Biochemist: Which surface of the target, a red algal glutaredoxin, does this nanobody cover?

The target sequence is MINNISNQDLKTLIDKHTIIVFMKGDKDLPRCGFSNTVIQILNRFNINYHTINVLENNNIRQRIKIYSTWPTIPQVYIKGEFIGGADIMMDLYQNHQLHEIIEKAINE

The starting nanobody is QLQLVESGGGLVQAGGSMRLSCAASGSISGYSMGWHRQAPGKQRELVAAISNGHTLYDDSVKGRFTISRDNTKNTVYLQMNSLKVEDTAVYYCARHTAGIGRYTYWGQGTQVTVSS

Predicted complex (target, then binder):
């Protein structure tokens, strides 16, 4: 089932979760520094978010990059919109913008 | 407003090579730049993308096409080798953003026709 995930399957998965992160590893054991950065930032907000470990499925790893037209992992989606990876998340967090984005997403 | 202008398309025989260029009116640094194509009767599809030195290719072109960029000229290239009739399409340059209010800026497209 997962081996041939379509763009529609990805959209359905992404739309199912207010916040979903495609990452290397999982919440408890990120496998790269960029994925760890995203998780550490999100954990500051005491919120629920879903993660997909792309190291467990190379098809999803390739397909999510095509889906977003963005060639790197991690990828953070909020309310179905691609927000960015580690650098963008850090910028939003450091500039105090991420809290408002998350609050808007949760309340809408 | 950003403008993207593609050039370099035309007619080429199967097995041949062609290089497409995309001149941007503004900075491409820090963005994901991509080439997409649309064959007659089909949906536009991603061919290749490049961001911060990382590249991504559709499986159908991997090993044959190379995306590159020159940030000083704000130009993105697509080197297409070993062309097949199936590569016939209008090729569009795109600049993809991330974040809230994400937009894709598209060029007007350049026709590539591969004859057998």
């Amino acid at each position: 089932m997962i081996n041939n995930i379509s763009n529609q399957d990805l959209k359905t998965l992404i739309d199912k979760h207010t916040i979903i992160v495609f990452m290397k590893g999982d919440k408890d054991l990120p496998r790269c520094g960029f994925s760890n950065t995203v998780i550490q930032i999100l954990n500051r907000f005491n919120i629920n978010y879903h993660t997909i470990n792309v190291l467990e499925n190379n098809n999803i790893r390739q397909r999510i990059k095509i889906y977003s037209t963005w060639p790197t992992i991690p990828q953070v989606y909020i309310k179905g919109e691609f927000i960015g990876g580690a650098d963008i998340m850090m910028d939003l967090y450091q500039n105090h913008q991420l809290h408002e984005i998350i609050e808007k997403a949760i309340n809408e | 407003q950003l403008q993207l202008v593609e050039s370099g398309g035309g007619l080429v025989q199967a097995g041949g090579s062609m290089r497409l260029s995309c001149a941007a009116s503004g900075s491409i640094s820090g963005y994901s730049m991509g080439w997409h194509r649309q064959a007659p009767g089909k949906q536009r599809e991603l061919v290749a993308a490049i961001s911060n030195g990382h590249t991504l290719y559709d499986d159908s072109v991997k090993g044959r096409f190379t995306i590159s960029r020159d940030n000083t000229k704000n130009t993105v290239y697509l080197q297409m080798n070993s062309l097949k009739v199936e590569d016939t399409a209008v090729y569009y340059c795109a600049r993809h953003t991330a974040g809230i209010g994400r937009y894709t800026y598209w060029g007007q497209g350049t026709q590539v026709t591969v004859s057998s």

Structural biologist: It covers the target's loop from Thr69 to Thr72, the helix before it, and a strand carrying Phe82 and Ile83. Numbering runs sequentially along each chain, without an antibody scheme. All the structures and binding effects we discuss are computed, not measured at the bench.

Biochemist: Suppose the nanobody takes the swap R102I. What happens to binding?

Structural biologist: Predicted binding decreases. Arg102 in CDR3 hydrogen-bonds to the target's Thr69 and the backbone of Ser68. An isoleucine side chain can make neither bond, and this candidate has no reliable pose.

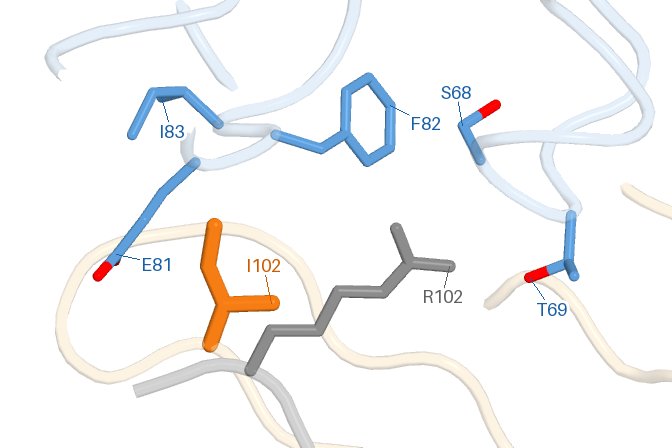
R102I is shown near target Ser68, Thr69 and Phe82, with the old side chain gray, the new one orange and target residues blue. Throughout, dashed lines are the polar contacts of just the one model drawn; the discussion ignores those that don't recur across predictions.

Biochemist: After H96S, does the nanobody bind more or less avidly?

Structural biologist: Less avidly, the model suggests. His96 in CDR3 rests against target Thr69 and hydrogen-bonds to it. Serine may be too short to do both, though its placement is uncertain.

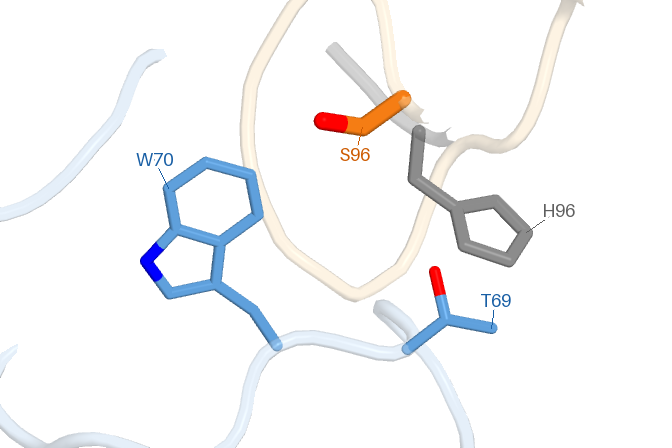
H96S is laid onto the earlier design's pose beside target Thr69 and Trp70.

Biochemist: Is binding worse or better with A98G?

Structural biologist: Worse, as modelled. The methyl group of Ala98 in CDR3 lies against target Trp70 and Phe82. No dependable pose emerges with glycine, which removes that methyl and may loosen the loop.

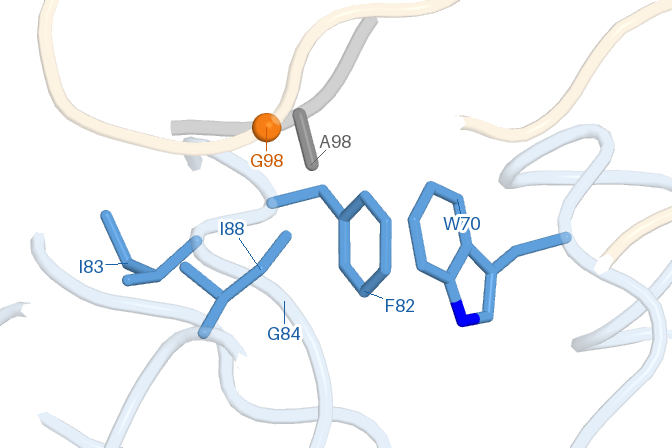
A98G appears with target Trp70, Phe82 and Ile83.

Biochemist: Would L56Y help or hurt the interaction?

Structural biologist: It is predicted to hurt. Leu56 in CDR2 sits against target Lys65, Ile66 and Pro71, where helix meets loop. Tyrosine's ring may be too bulky there, but I have no trustworthy pose to check.

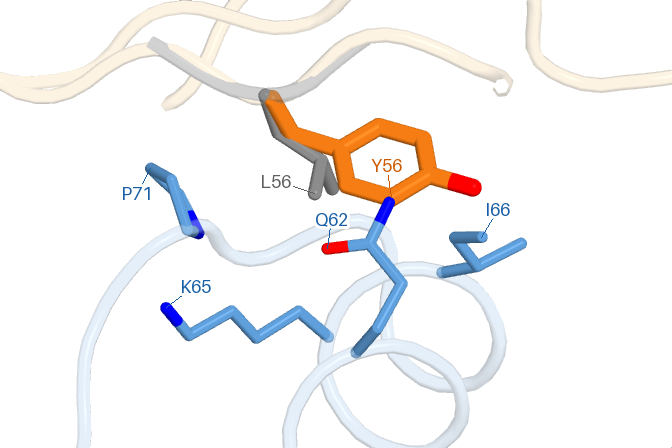
L56Y is overlaid on the earlier design's pose near target Lys65, Ile66 and Pro71.

Biochemist: What does A98W do to binding?

Structural biologist: Computed binding falls. Tryptophan replaces the small side chain that meets target Trp70 and Phe82, and the complex becomes uncertain. I suspect there is no room for another ring.

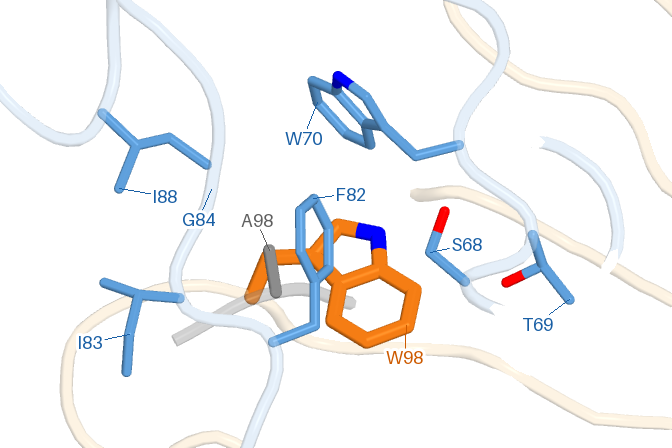
A98W is drawn among target Trp70, Phe82 and Ile88.

Biochemist: With R102S, is binding tighter or looser?

Structural biologist: Looser, by prediction. Serine can hydrogen-bond, but probably cannot reach target Ser68 and Thr69 as arginine does. Its own contacts are unresolved.

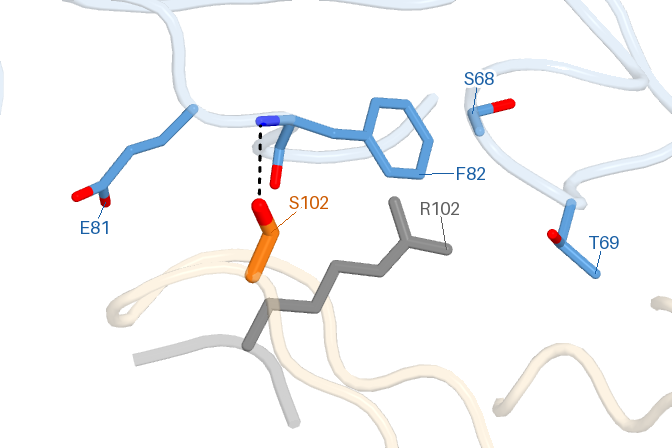
R102S is shown with target Ser68, Thr69 and Phe82.

Biochemist: Is H96N better or worse for binding?

Structural biologist: Worse in the model, with no convincing pose. Asparagine can mimic some of histidine's hydrogen bonding, so the ring's packing against target Thr69 may matter too.

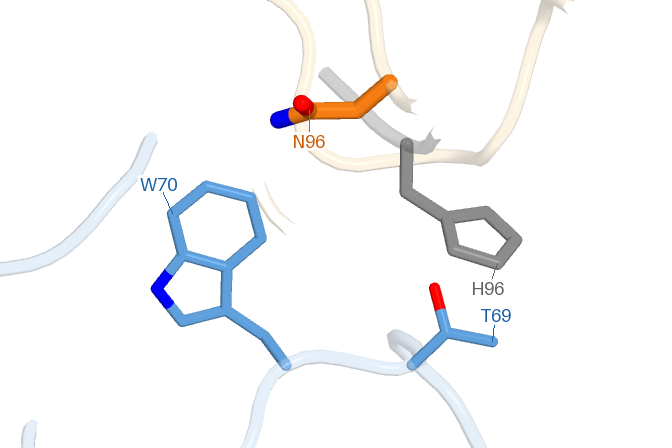
H96N is placed on the earlier design's pose next to target Thr69 and Trp70.

Biochemist: Does T97M help or hurt?

Structural biologist: It hurts predicted binding. Thr97 in CDR3 only grazes target Trp70, and the methionine candidate cannot be placed reliably, so the contacts don't explain the loss.

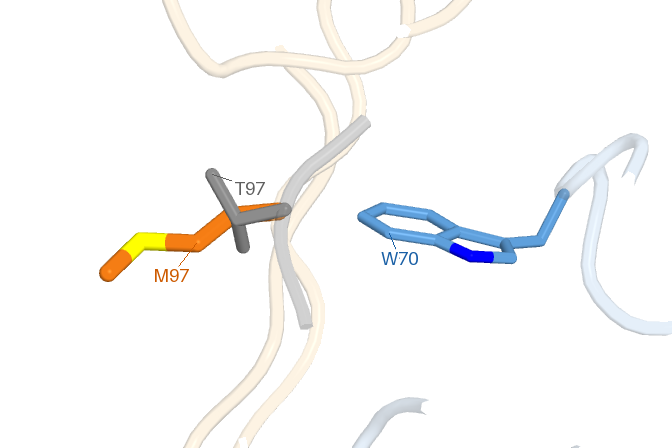
T97M appears beside target Trp70.

Biochemist: Say A98N goes in. How does binding respond?

Structural biologist: It is expected to decrease. Asparagine brings a larger, polar group to where alanine meets target Trp70 and Phe82. The pose is uncertain, but those rings may poorly repay an amide for shedding its water.

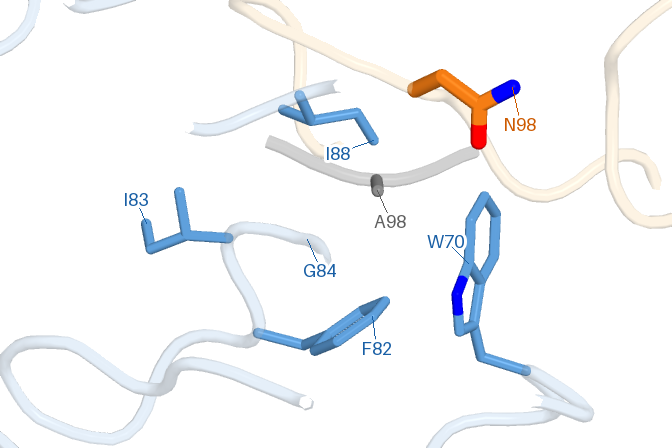
A98N is drawn with target Trp70, Phe82 and Ile83.

Biochemist: After H96I, does the nanobody hold on more or less firmly?

Structural biologist: Less firmly, the prediction says, and without a clear pose. Isoleucine offers bulk, but its side chain cannot hydrogen-bond to target Thr69. Alongside serine and asparagine, it suggests that both histidine's shape and its polarity count.

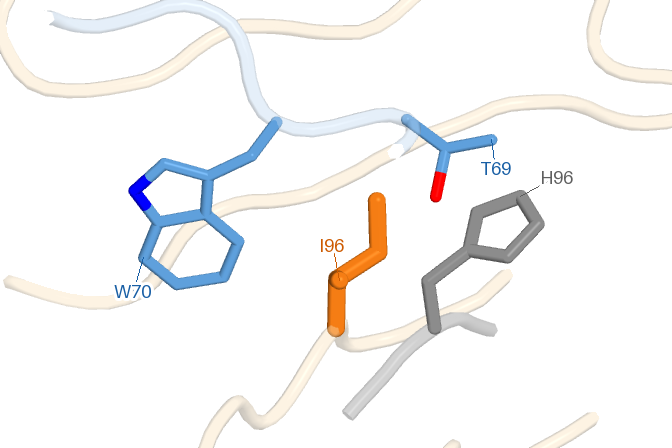
H96I is shown beside target Thr69 and Trp70.

Biochemist: Is binding worse or better with S51G?

Structural biologist: Worse, as computed. Ser51 in CDR2 touches target Pro71. Glycine gives up that side chain and adds flexibility, either of which could explain the lack of a settled pose. The starting design is still the running best.

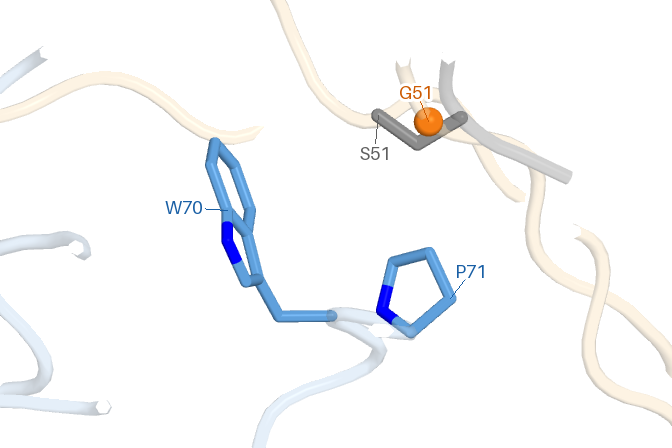
S51G appears with target Trp70 and Pro71.

Biochemist: Would H54D help or hurt?

Structural biologist: It helps predicted binding greatly. His54 in CDR2 lies against target Pro71 and Thr72, whereas aspartate here keeps only Thr72. The nanobody's His96 also loses its hydrogen bond to target Thr69, so the contacts don't account for the gain. A smaller or negatively charged side chain may suit this end of the loop, though no salt bridge appears. This candidate becomes the running best.

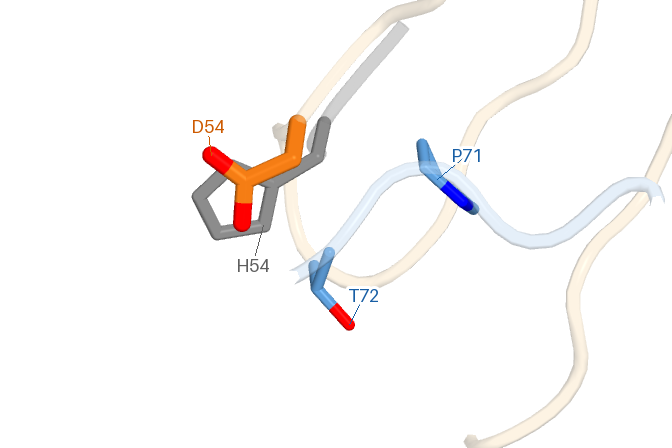
H54D is drawn next to target Pro71 and Thr72.

Biochemist: Keeping H54D, what happens to binding if S32Y is added?

Structural biologist: Modelled binding drops sharply. Ser32 in CDR1 hydrogen-bonds to the backbone of target Thr69 and nestles against Trp70. Tyrosine carries its hydroxyl much farther out and probably crowds the loop, although no firm pose shows this.

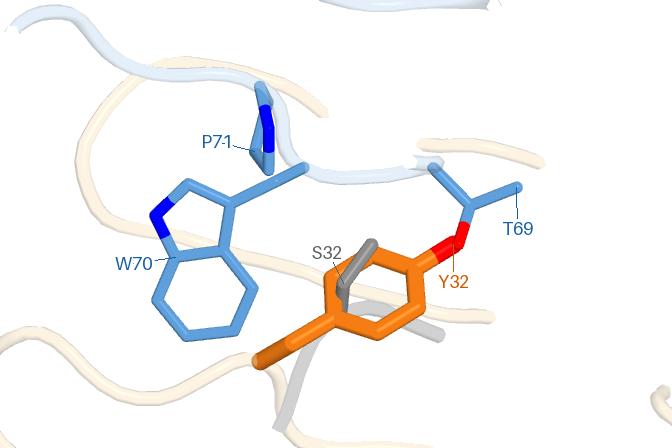
S32Y is shown near target Thr69, Trp70 and Pro71.

Biochemist: After L56V, does the running best bind more or less avidly?

Structural biologist: More avidly, by prediction. Valine keeps leucine's contacts with target Lys65, Ile66 and Pro71. The nanobody's framework Leu46 gains contact with target Ile66, while its Tyr57 loses a backbone hydrogen bond to target Gln62. Perhaps the shorter side chain lets the helix settle closer, which would fit tyrosine's poor showing. The running best is now H54D/L56V.

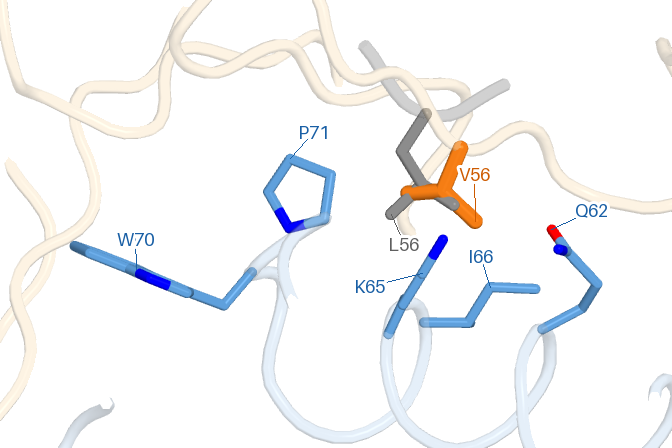
L56V appears with target Gln62, Lys65, Ile66 and Pro71.

Biochemist: On that background, is binding worse or better with R102K?

Structural biologist: Worse, the model says. Here Arg102 leans on target Phe82 besides bonding to Ser68 and Thr69, whereas lysine makes no consistent contact. Positive charge alone seems insufficient, and arginine's flat group of several hydrogen-bond donors probably matters.

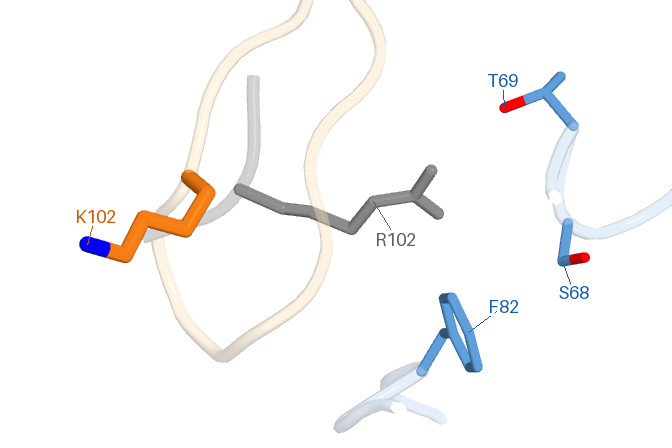
R102K is drawn beside target Ser68, Thr69 and Phe82.

Biochemist: Would S32T help or hurt the interaction?

Structural biologist: It is predicted to hurt badly. Threonine still touches target Trp70 but loses serine's bond to the Thr69 backbone. The nanobody's His96 also loses a contact it had with Trp70, although its Tyr57 regains the bond to target Gln62. As with tyrosine, extra bulk seems to disturb a tight fit.

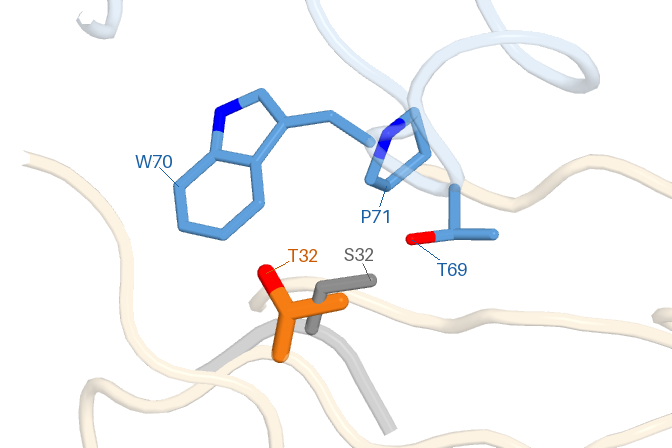
S32T is shown with target Thr69, Trp70 and Pro71.

Biochemist: Suppose T97M joins H54D/L56V. What happens to binding?

Structural biologist: Computed binding decreases steeply. Threonine and methionine both merely brush target Trp70, so the contacts offer no explanation. Losses on both backgrounds could mean that threonine helps shape CDR3.

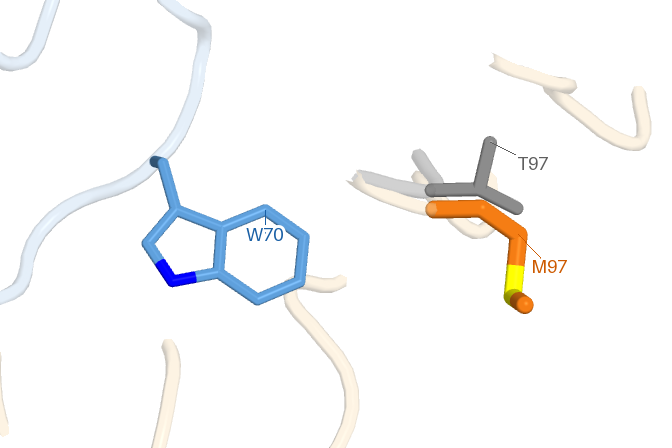
T97M is drawn near target Trp70.

Biochemist: Which candidate comes out best overall?

Structural biologist: H54D/L56V, which is predicted to bind far better than the start, with moderate confidence in its interface.

Its sequence is QLQLVESGGGLVQAGGSMRLSCAASGSISGYSMGWHRQAPGKQRELVAAISNGDTVYDDSVKGRFTISRDNTKNTVYLQMNSLKVEDTAVYYCARHTAGIGRYTYWGQGTQVTVSS

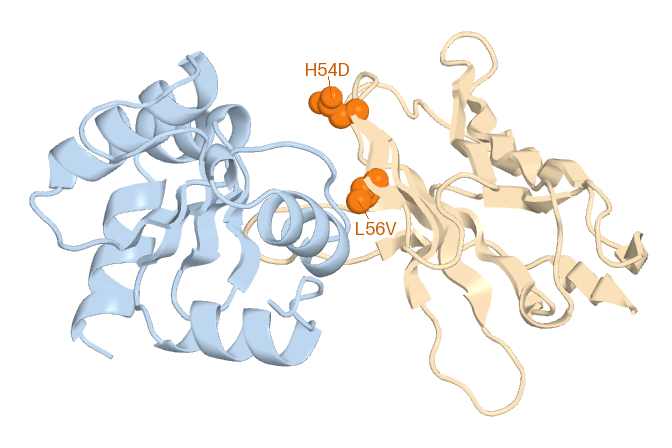
The whole final complex has the target in pale blue and the nanobody in pale orange, with the H54D/L56V side chains as orange spheres.

Biochemist: So what does this target want from a binder?

Structural biologist: The predictions favor precise hydrogen bonding around target Ser68 and Thr69, supplied by the nanobody's Ser32, Arg102 and His96, which bonds to the Thr69 backbone in the final design. The nanobody's Gly99 adds a backbone bond to target Ile83, and its Leu46 meets Ile66 and Thr69, though no swap probes either position.

Around that core, they favor compact nanobody side chains: Ala98 against target Trp70 and Phe82, Val56 against Lys65, Ile66 and Pro71, Ser51 against Pro71, and Asp54, which in the final complex touches both Pro71 and Thr72. They argue against added bulk at nanobody positions 32, 56 and 98, glycine at 51 or 98, methionine at 97, and replacing His96 or Arg102, even with chemically similar residues.